Designing a minibinder against a DRTGG domain-containing protein

The target is a DRTGG domain-containing protein from Acidobacteriota.

Target sequence: MLLRSIVALLDCEVICGHEVLDIEVPFCFAADLMSDVLAFSAPDSLLITGLTSVQSVHTAHVADCRGILFVSGKQPSPEALKLARDNSIPLLATAHSMADSCGILLHHGLSPASKA

Starting binder: MRRINADGFDEEEFKRIMRELARRLAADPEPRPKPGGAVVLEDKGYQYWLIVEEDNTLRFEVYDPDGELIVYN

Structure prediction before any mutation:
Amino acid sequence: MLLRSIVALLDCEVICGHEVLDIEVPFCFAADLMSDVLAFSAPDSLLITGLTSVQSVHTAHVADCRGILFVSGKQPSPEALKLARDNSIPLLATAHSMADSCGILLHHGLSPASKA
Amino acid sequence: MRRINADGFDEEEFKRIMRELARRLAADPEPRPKPGGAVVLEDKGYQYWLIVEEDNTLRFEVYDPDGELIVYN
Repeated sequence: MLLRSIVALLDCEVICGHEVLDIEVPFCFAADLMSDVLAFSAPDSLLITGLTSVQSVHTAHVADCRGILFVSGKQPSPEALKLARDNSIPLLATAHSMADSCGILLHHGLSPASKA
Repeated sequence: MRRINADGFDEEEFKRIMRELARRLAADPEPRPKPGGAVVLEDKGYQYWLIVEEDNTLRFEVYDPDGELIVYN
């Protein structure tokens, strides 16, 4: 699924990374605990999170995430935004909750990334 | 990530090792119930640390073969 399609489905604000909206996003992974993101997400996942601190961006970089979607109308901290720009990581925001965001994306065929 | 004298640092290997350390931490049900858990792996003389702070903040640290800190967040 294109990142641009995710933006449309969830009525996202594109906070940064407008230049890469045509990338393919094969998976999503929803978590607020970043150690779970590292342990269980697949590379190339969209990270879906309510964690707005710079830690989410550090983790997304280390985990090779394709971007971050902030849920429930949350916005990244200024420090998170700076790091995301420095690492070319697209940041999106949606008013949808984490559960609604996951439900909409899975309904439209995005695969959850989980390795048991 | 801050890098100091990191000429021998392999970022792709770092990412692979951090995932492995996170999996080890998640698979360990109760041997370390204390806050601020840490796991370490040594590879080719480098030490890779994944540290979980009491507030669940993650720290990444890499030490070179001489014991010098060369990468951290």

Every structure and binding outcome here is computed, not measured.

We begin with M18G/L58V/N73A. The binder's Met18 rests on target Val62, Leu58 on target Met34, Ser35 and Leu38, and Asn73 on target His58. This design scores far below the start, our baseline, and has no reliable pose. All three side chains shrink, possibly removing too much packing.

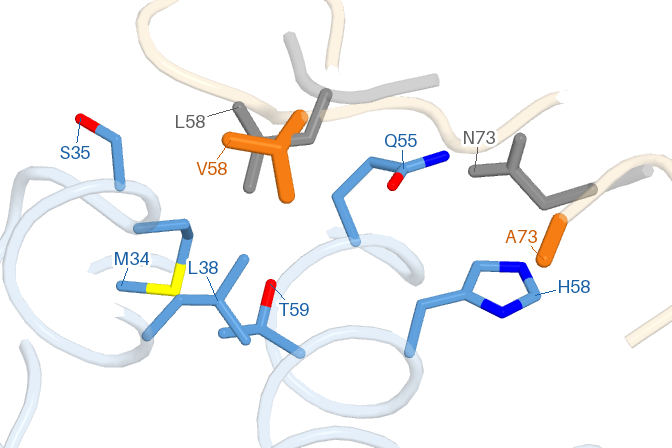
L58V and N73A near target Met34, Leu38 and His58, with old side chains gray, new ones orange and target residues blue. Each close-up shows one of several predicted models, with close polar atoms joined by dashes; only those that persist from model to model count as bonds in the text.

In E11Q/A22F/R23E, the outgoing Glu11 hydrogen-bonds to target His61, Ala22 meets target Leu38 and Ala39, and Arg23 bonds to that alanine's backbone. Predicted binding is far worse, and the binder's placement is uncertain. A phenyl ring may not fit where alanine sits.

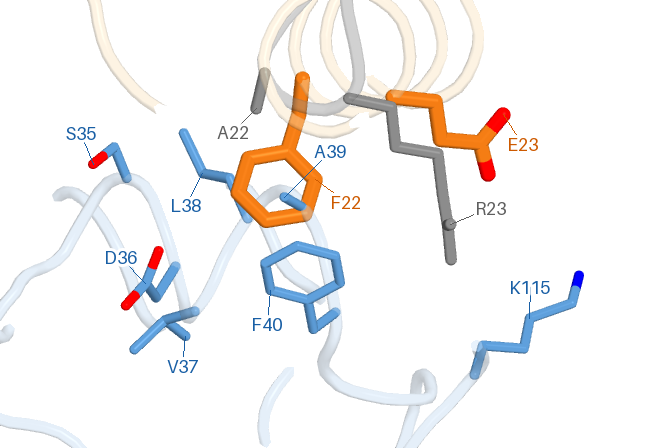
A22F and R23E, overlaid on the baseline pose, near target Leu38, Ala39 and Lys115.

A22G/L58V/N73A also changes the alanine facing target Leu38 and Ala39, and repeats two earlier replacements. It is expected to enhance affinity and becomes the baseline. Gly22 only grazes the target, Val58 keeps a backbone bond to target Gln55, and Ala73 still meets target His58. Binder Asn56 gains a backbone bond to target Met34, suggesting a closer fit. Only positions 18 and 22 distinguish this from our first design, which implicates losing Met18 in that result.

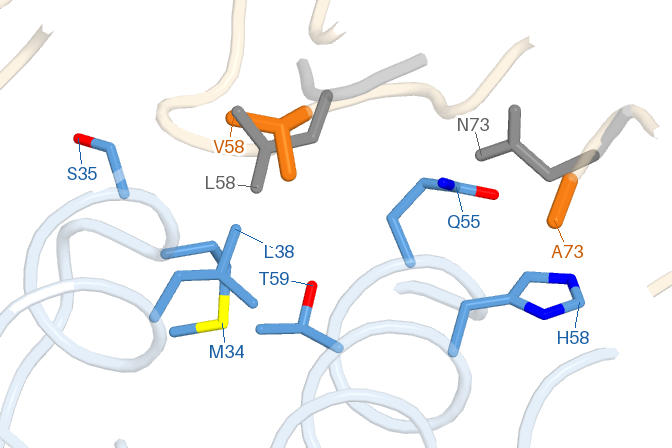
L58V and N73A beside target Ser35, Gln55 and His58.

N56D/T57I/V58L alters a stretch where Asn56 touches target Leu33 and Met34, Thr57 target Met34, Leu51 and Gln55, and Val58 target Ser35. It scores below the baseline. Leu58 reaches target Met34 but lacks the backbone bond, and binder Phe60 loses target His58 and Thr59. Perhaps the strand shifts.

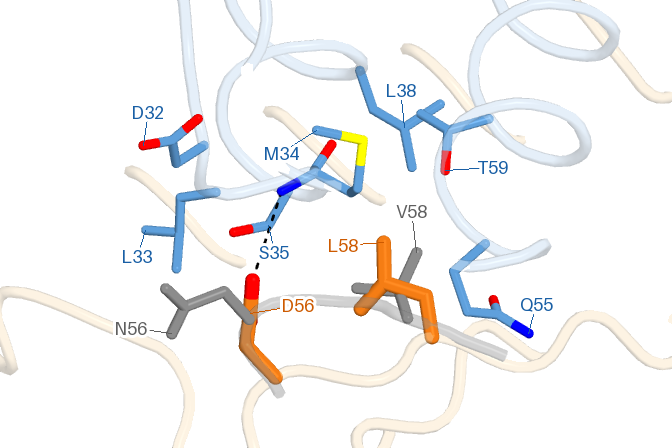
V58L and N56D near target Leu33, Met34 and Gln55.

Next comes G22F/N56D/F60Y. Gly22 lies close to target Leu38 and Ala39, Asn56 bonds to target Met34, and Phe60 nestles among target Leu38, His58, Thr59 and Val62. Expected affinity drops sharply, with no dependable pose. Phe22 may again crowd the helix, or tyrosine's hydroxyl may be costly to bury.

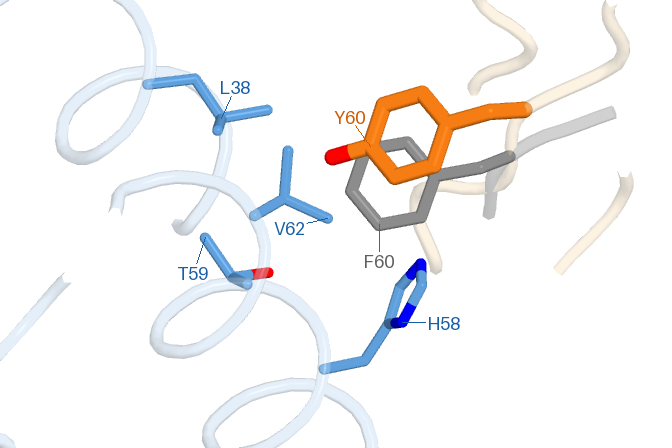
F60Y among target Leu38, His58, Thr59 and Val62.

M18A/P33S/N56H changes the methionine on target Val62 and two loop residues touching target Leu33. It is predicted to bind much worse. His56 preserves the asparagine's contacts, but Ser33 disengages, Ala18 hardly reaches the target, and Phe60 loses some packing. Position 18 again appears to need a long side chain.

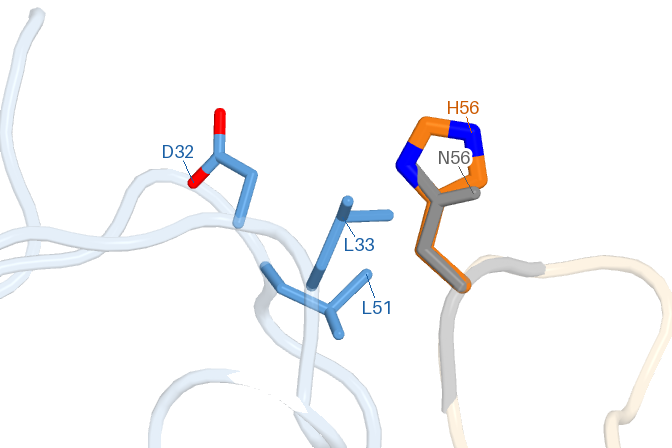
N56H near target Asp32, Leu33 and Leu51.

With R32Q/D55E/F60I we replace an arginine on target Leu33, an aspartate skimming target Leu51 and Ser53, and the phenylalanine beside target Leu38 and Val62. The design scores below the baseline. Gln32 makes no lasting contact, Glu55 stays peripheral, and Ile60 merely brushes target Val62. Isoleucine probably cannot fill the ring's space.

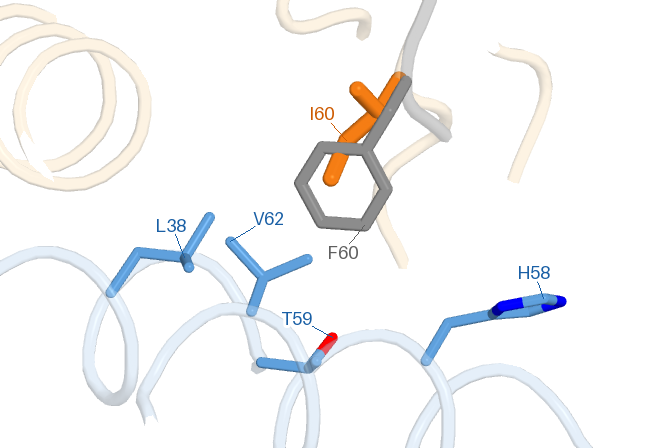
F60I facing target Leu38, His58, Thr59 and Val62.

E11K/K15E/L25R reverses the charges of Glu11, bonded to target His61, and Lys15, salt-bridged to target Asp64, and puts a charge where Leu25 meets target Ser35. This is expected to reduce affinity greatly, and no trustworthy pose emerges. Repulsion between Glu15 and the target's aspartate is one plausible cause.

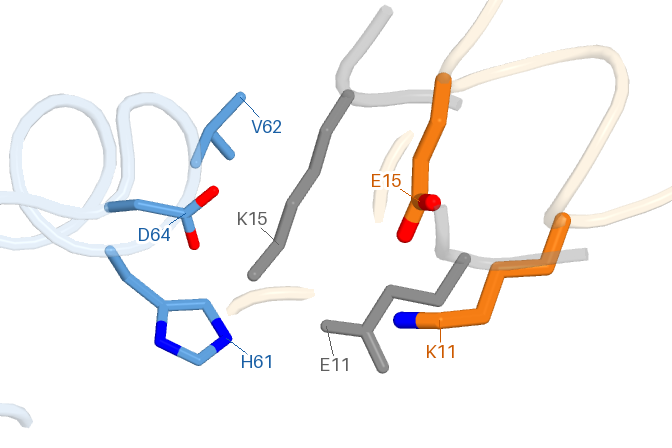
K15E and E11K near target His61, Val62 and Asp64.

F14M/K15R/D55N changes two residues lying against target Val62, along with the aspartate near target Leu51. Predicted binding is worse. Arg15 keeps the salt bridge to target Asp64, but neither it nor Met14 packs on the valine, and Asn55 remains marginal. Charge alone seems not to replace that nonpolar cover.

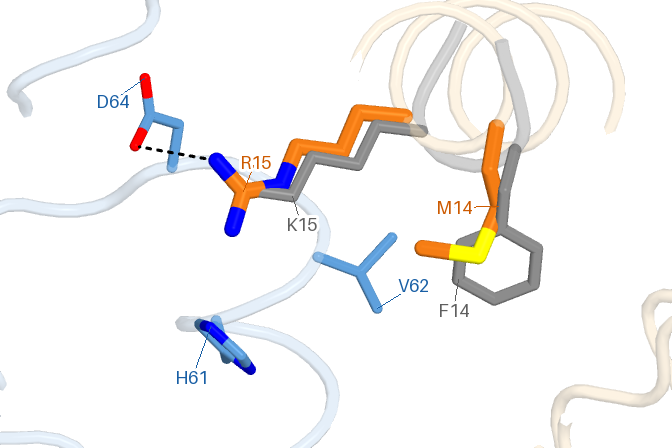
K15R and F14M near target Val62 and Asp64.

Now consider R19F/A26I/D55Q. Arg19 hydrogen-bonds to the target backbone at Leu38, Ser41 and Ala63, Ala26 touches target Phe40, and Asp55 skims target Leu51. The design scores below the baseline. Ile26 adds target Ala39, Gln55 changes little, and Phe19 packs on target Leu38, Pro43 and Ala63. A phenyl ring cannot supply arginine's hydrogen bonds, which likely outweighs the added packing.

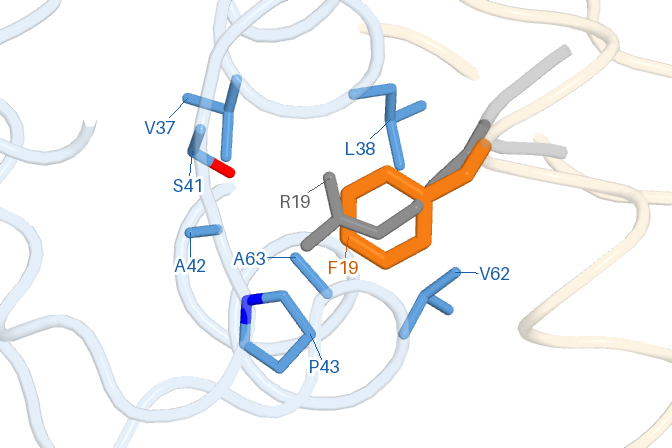
R19F near target Leu38, Ser41, Pro43 and Ala63.

M18L/A26G/F60Y replaces the methionine and phenylalanine that share target Val62, and the alanine on target Phe40. It scores far below the baseline, without a credible pose. Both Tyr60 designs fare this way, though leucine's branching or glycine's poor helix propensity could also contribute.

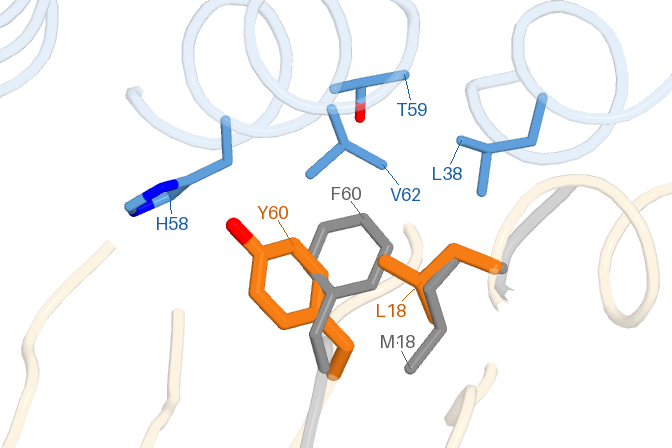
F60Y and M18L around target Leu38 and Val62.

K15R/R19L/R23L involves the lysine paired with target Asp64, the arginine bonded to the target backbone, and the arginine on target Ala39. A large loss of affinity is predicted, and the pose is unresolved. Leucine, like phenylalanine, lacks side-chain donors, so losing Arg19 is again a suspect.

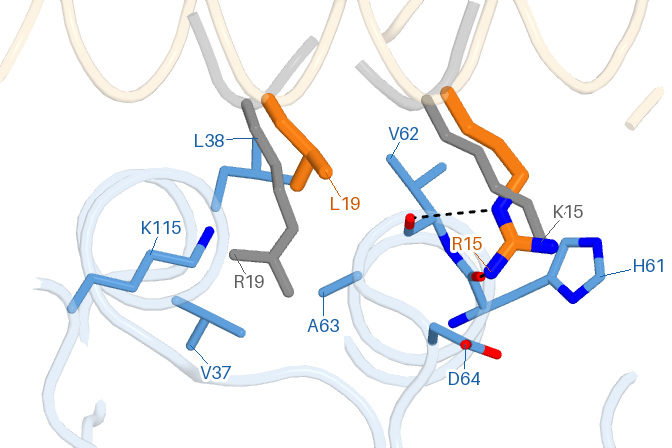
R19L and K15R near target Leu38, Ala63 and Asp64.

In E11Y/N56Q/T57Y, the old residues contact target His61, Met34 and Gln55, respectively. The design scores about level with the baseline, which stays. Tyr57 hydrogen-bonds to target Thr52 and Ser53, and Gln56 keeps its backbone bond, but Tyr11 and Val58 lose their bonds to target His61 and Gln55. Gains and losses may cancel.

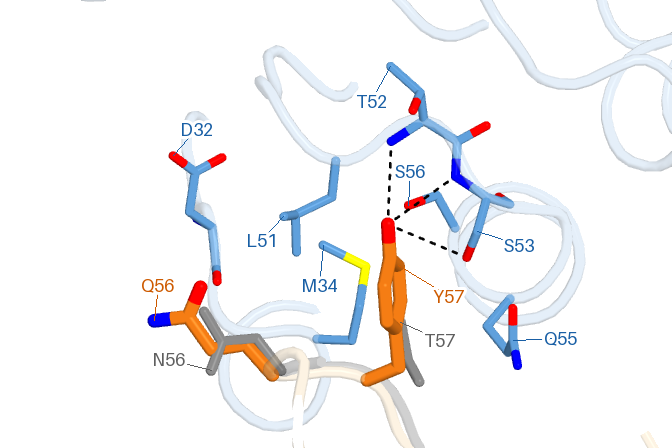
T57Y and N56Q near target Met34, Thr52, Ser53 and Gln55.

A26V/D55E/T57A changes the alanine on target Phe40, the aspartate near target Leu51, and the threonine touching target Met34, Leu51 and Gln55. It is predicted to bind better and becomes the baseline. Val26 spans target Ser35, Ala39 and Phe40, while Glu55 has no stable contact and Ala57 keeps only target Gln55. Valine's broader packing may explain the gain, though no design isolates it.

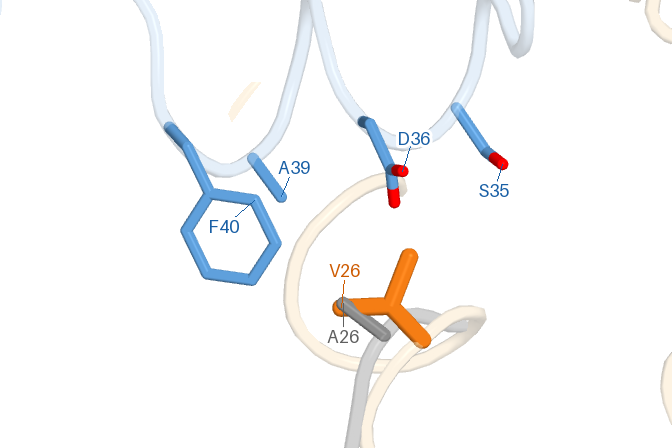
A26V against target Ser35, Ala39 and Phe40.

In R3V/R32Q/Q47S, only the outgoing Arg32 consistently touches the target, at Leu33. Expected affinity is essentially unchanged, and the baseline stands. None of the new residues holds a contact, so that one seems dispensable. With Glu55 also tolerated, Ile60 looks responsible for the earlier R32Q/D55E/F60I decline.

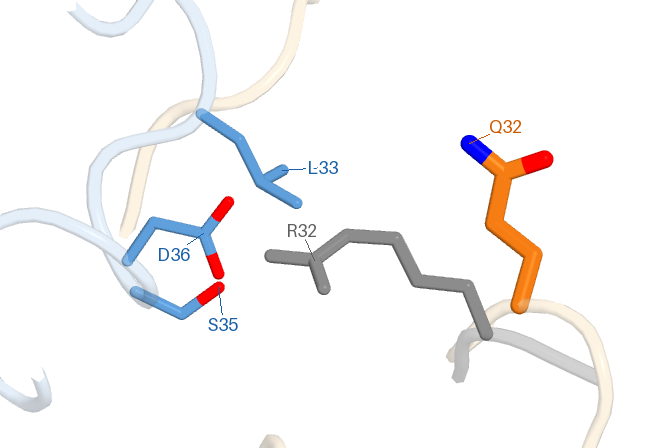
R32Q near target Leu33, Ser35 and Asp36.

N56D/V58L/A73N replaces the asparagine bonded to target Met34, the valine on target Ser35 and the alanine on target His58. This is expected to reduce affinity. Asp56 loses the backbone bond, perhaps repelled by target Asp32, and Asn73 still meets the histidine. Leu58 gains target Met34 and Leu38, yet Phe60 again loses target His58 and Thr59, suggesting that leucine displaces the ring.

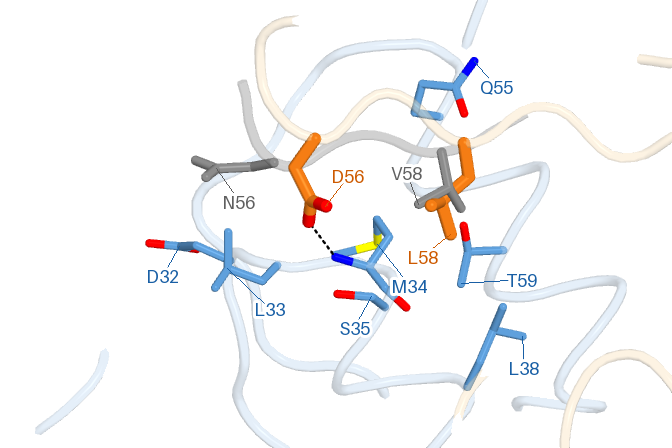
V58L and N56D near target Asp32, Met34 and Leu38.

The best design carries A22G/A26V/D55E/T57A/L58V/N73A. It scores far above the start, with a confidently predicted interface.

Final binder: MRRINADGFDEEEFKRIMRELGRRLVADPEPRPKPGGAVVLEDKGYQYWLIVEEENAVRFEVYDPDGELIVYA

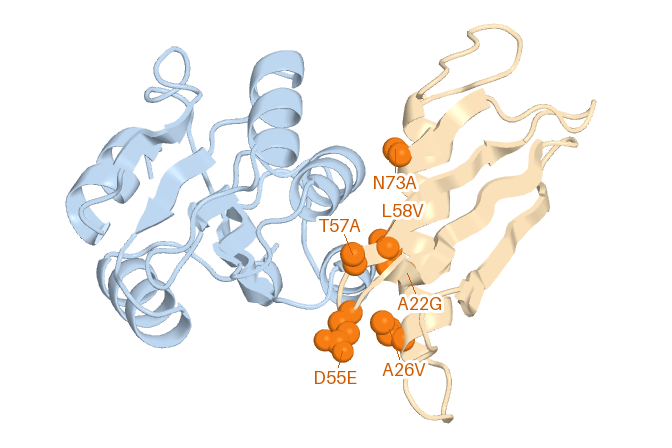
The final complex, with the target pale blue, the binder pale orange and side chains that differ from the start as orange spheres.

So what does this target want? Remembering that replacements always come in groups, the predictions favor nonpolar cover for target Leu38 and Val62, supplied together by binder Phe14, Met18 and Phe60. They favor Arg19 donating hydrogen bonds to the target backbone, and Lys15 pairing with target Asp64. Elsewhere on the binder, modest size appears to suit: glycine at 22, valine at 26 against target Phe40, and valine at 58, with a neutral residue at 56 bonding to target Met34's backbone. Binder positions 3, 32 and 47 look tolerant. The predictions argue against shortening Met18, a ring at 22, nonpolar residues at 19, acids at 15 or 56, and tyrosine or isoleucine at 60.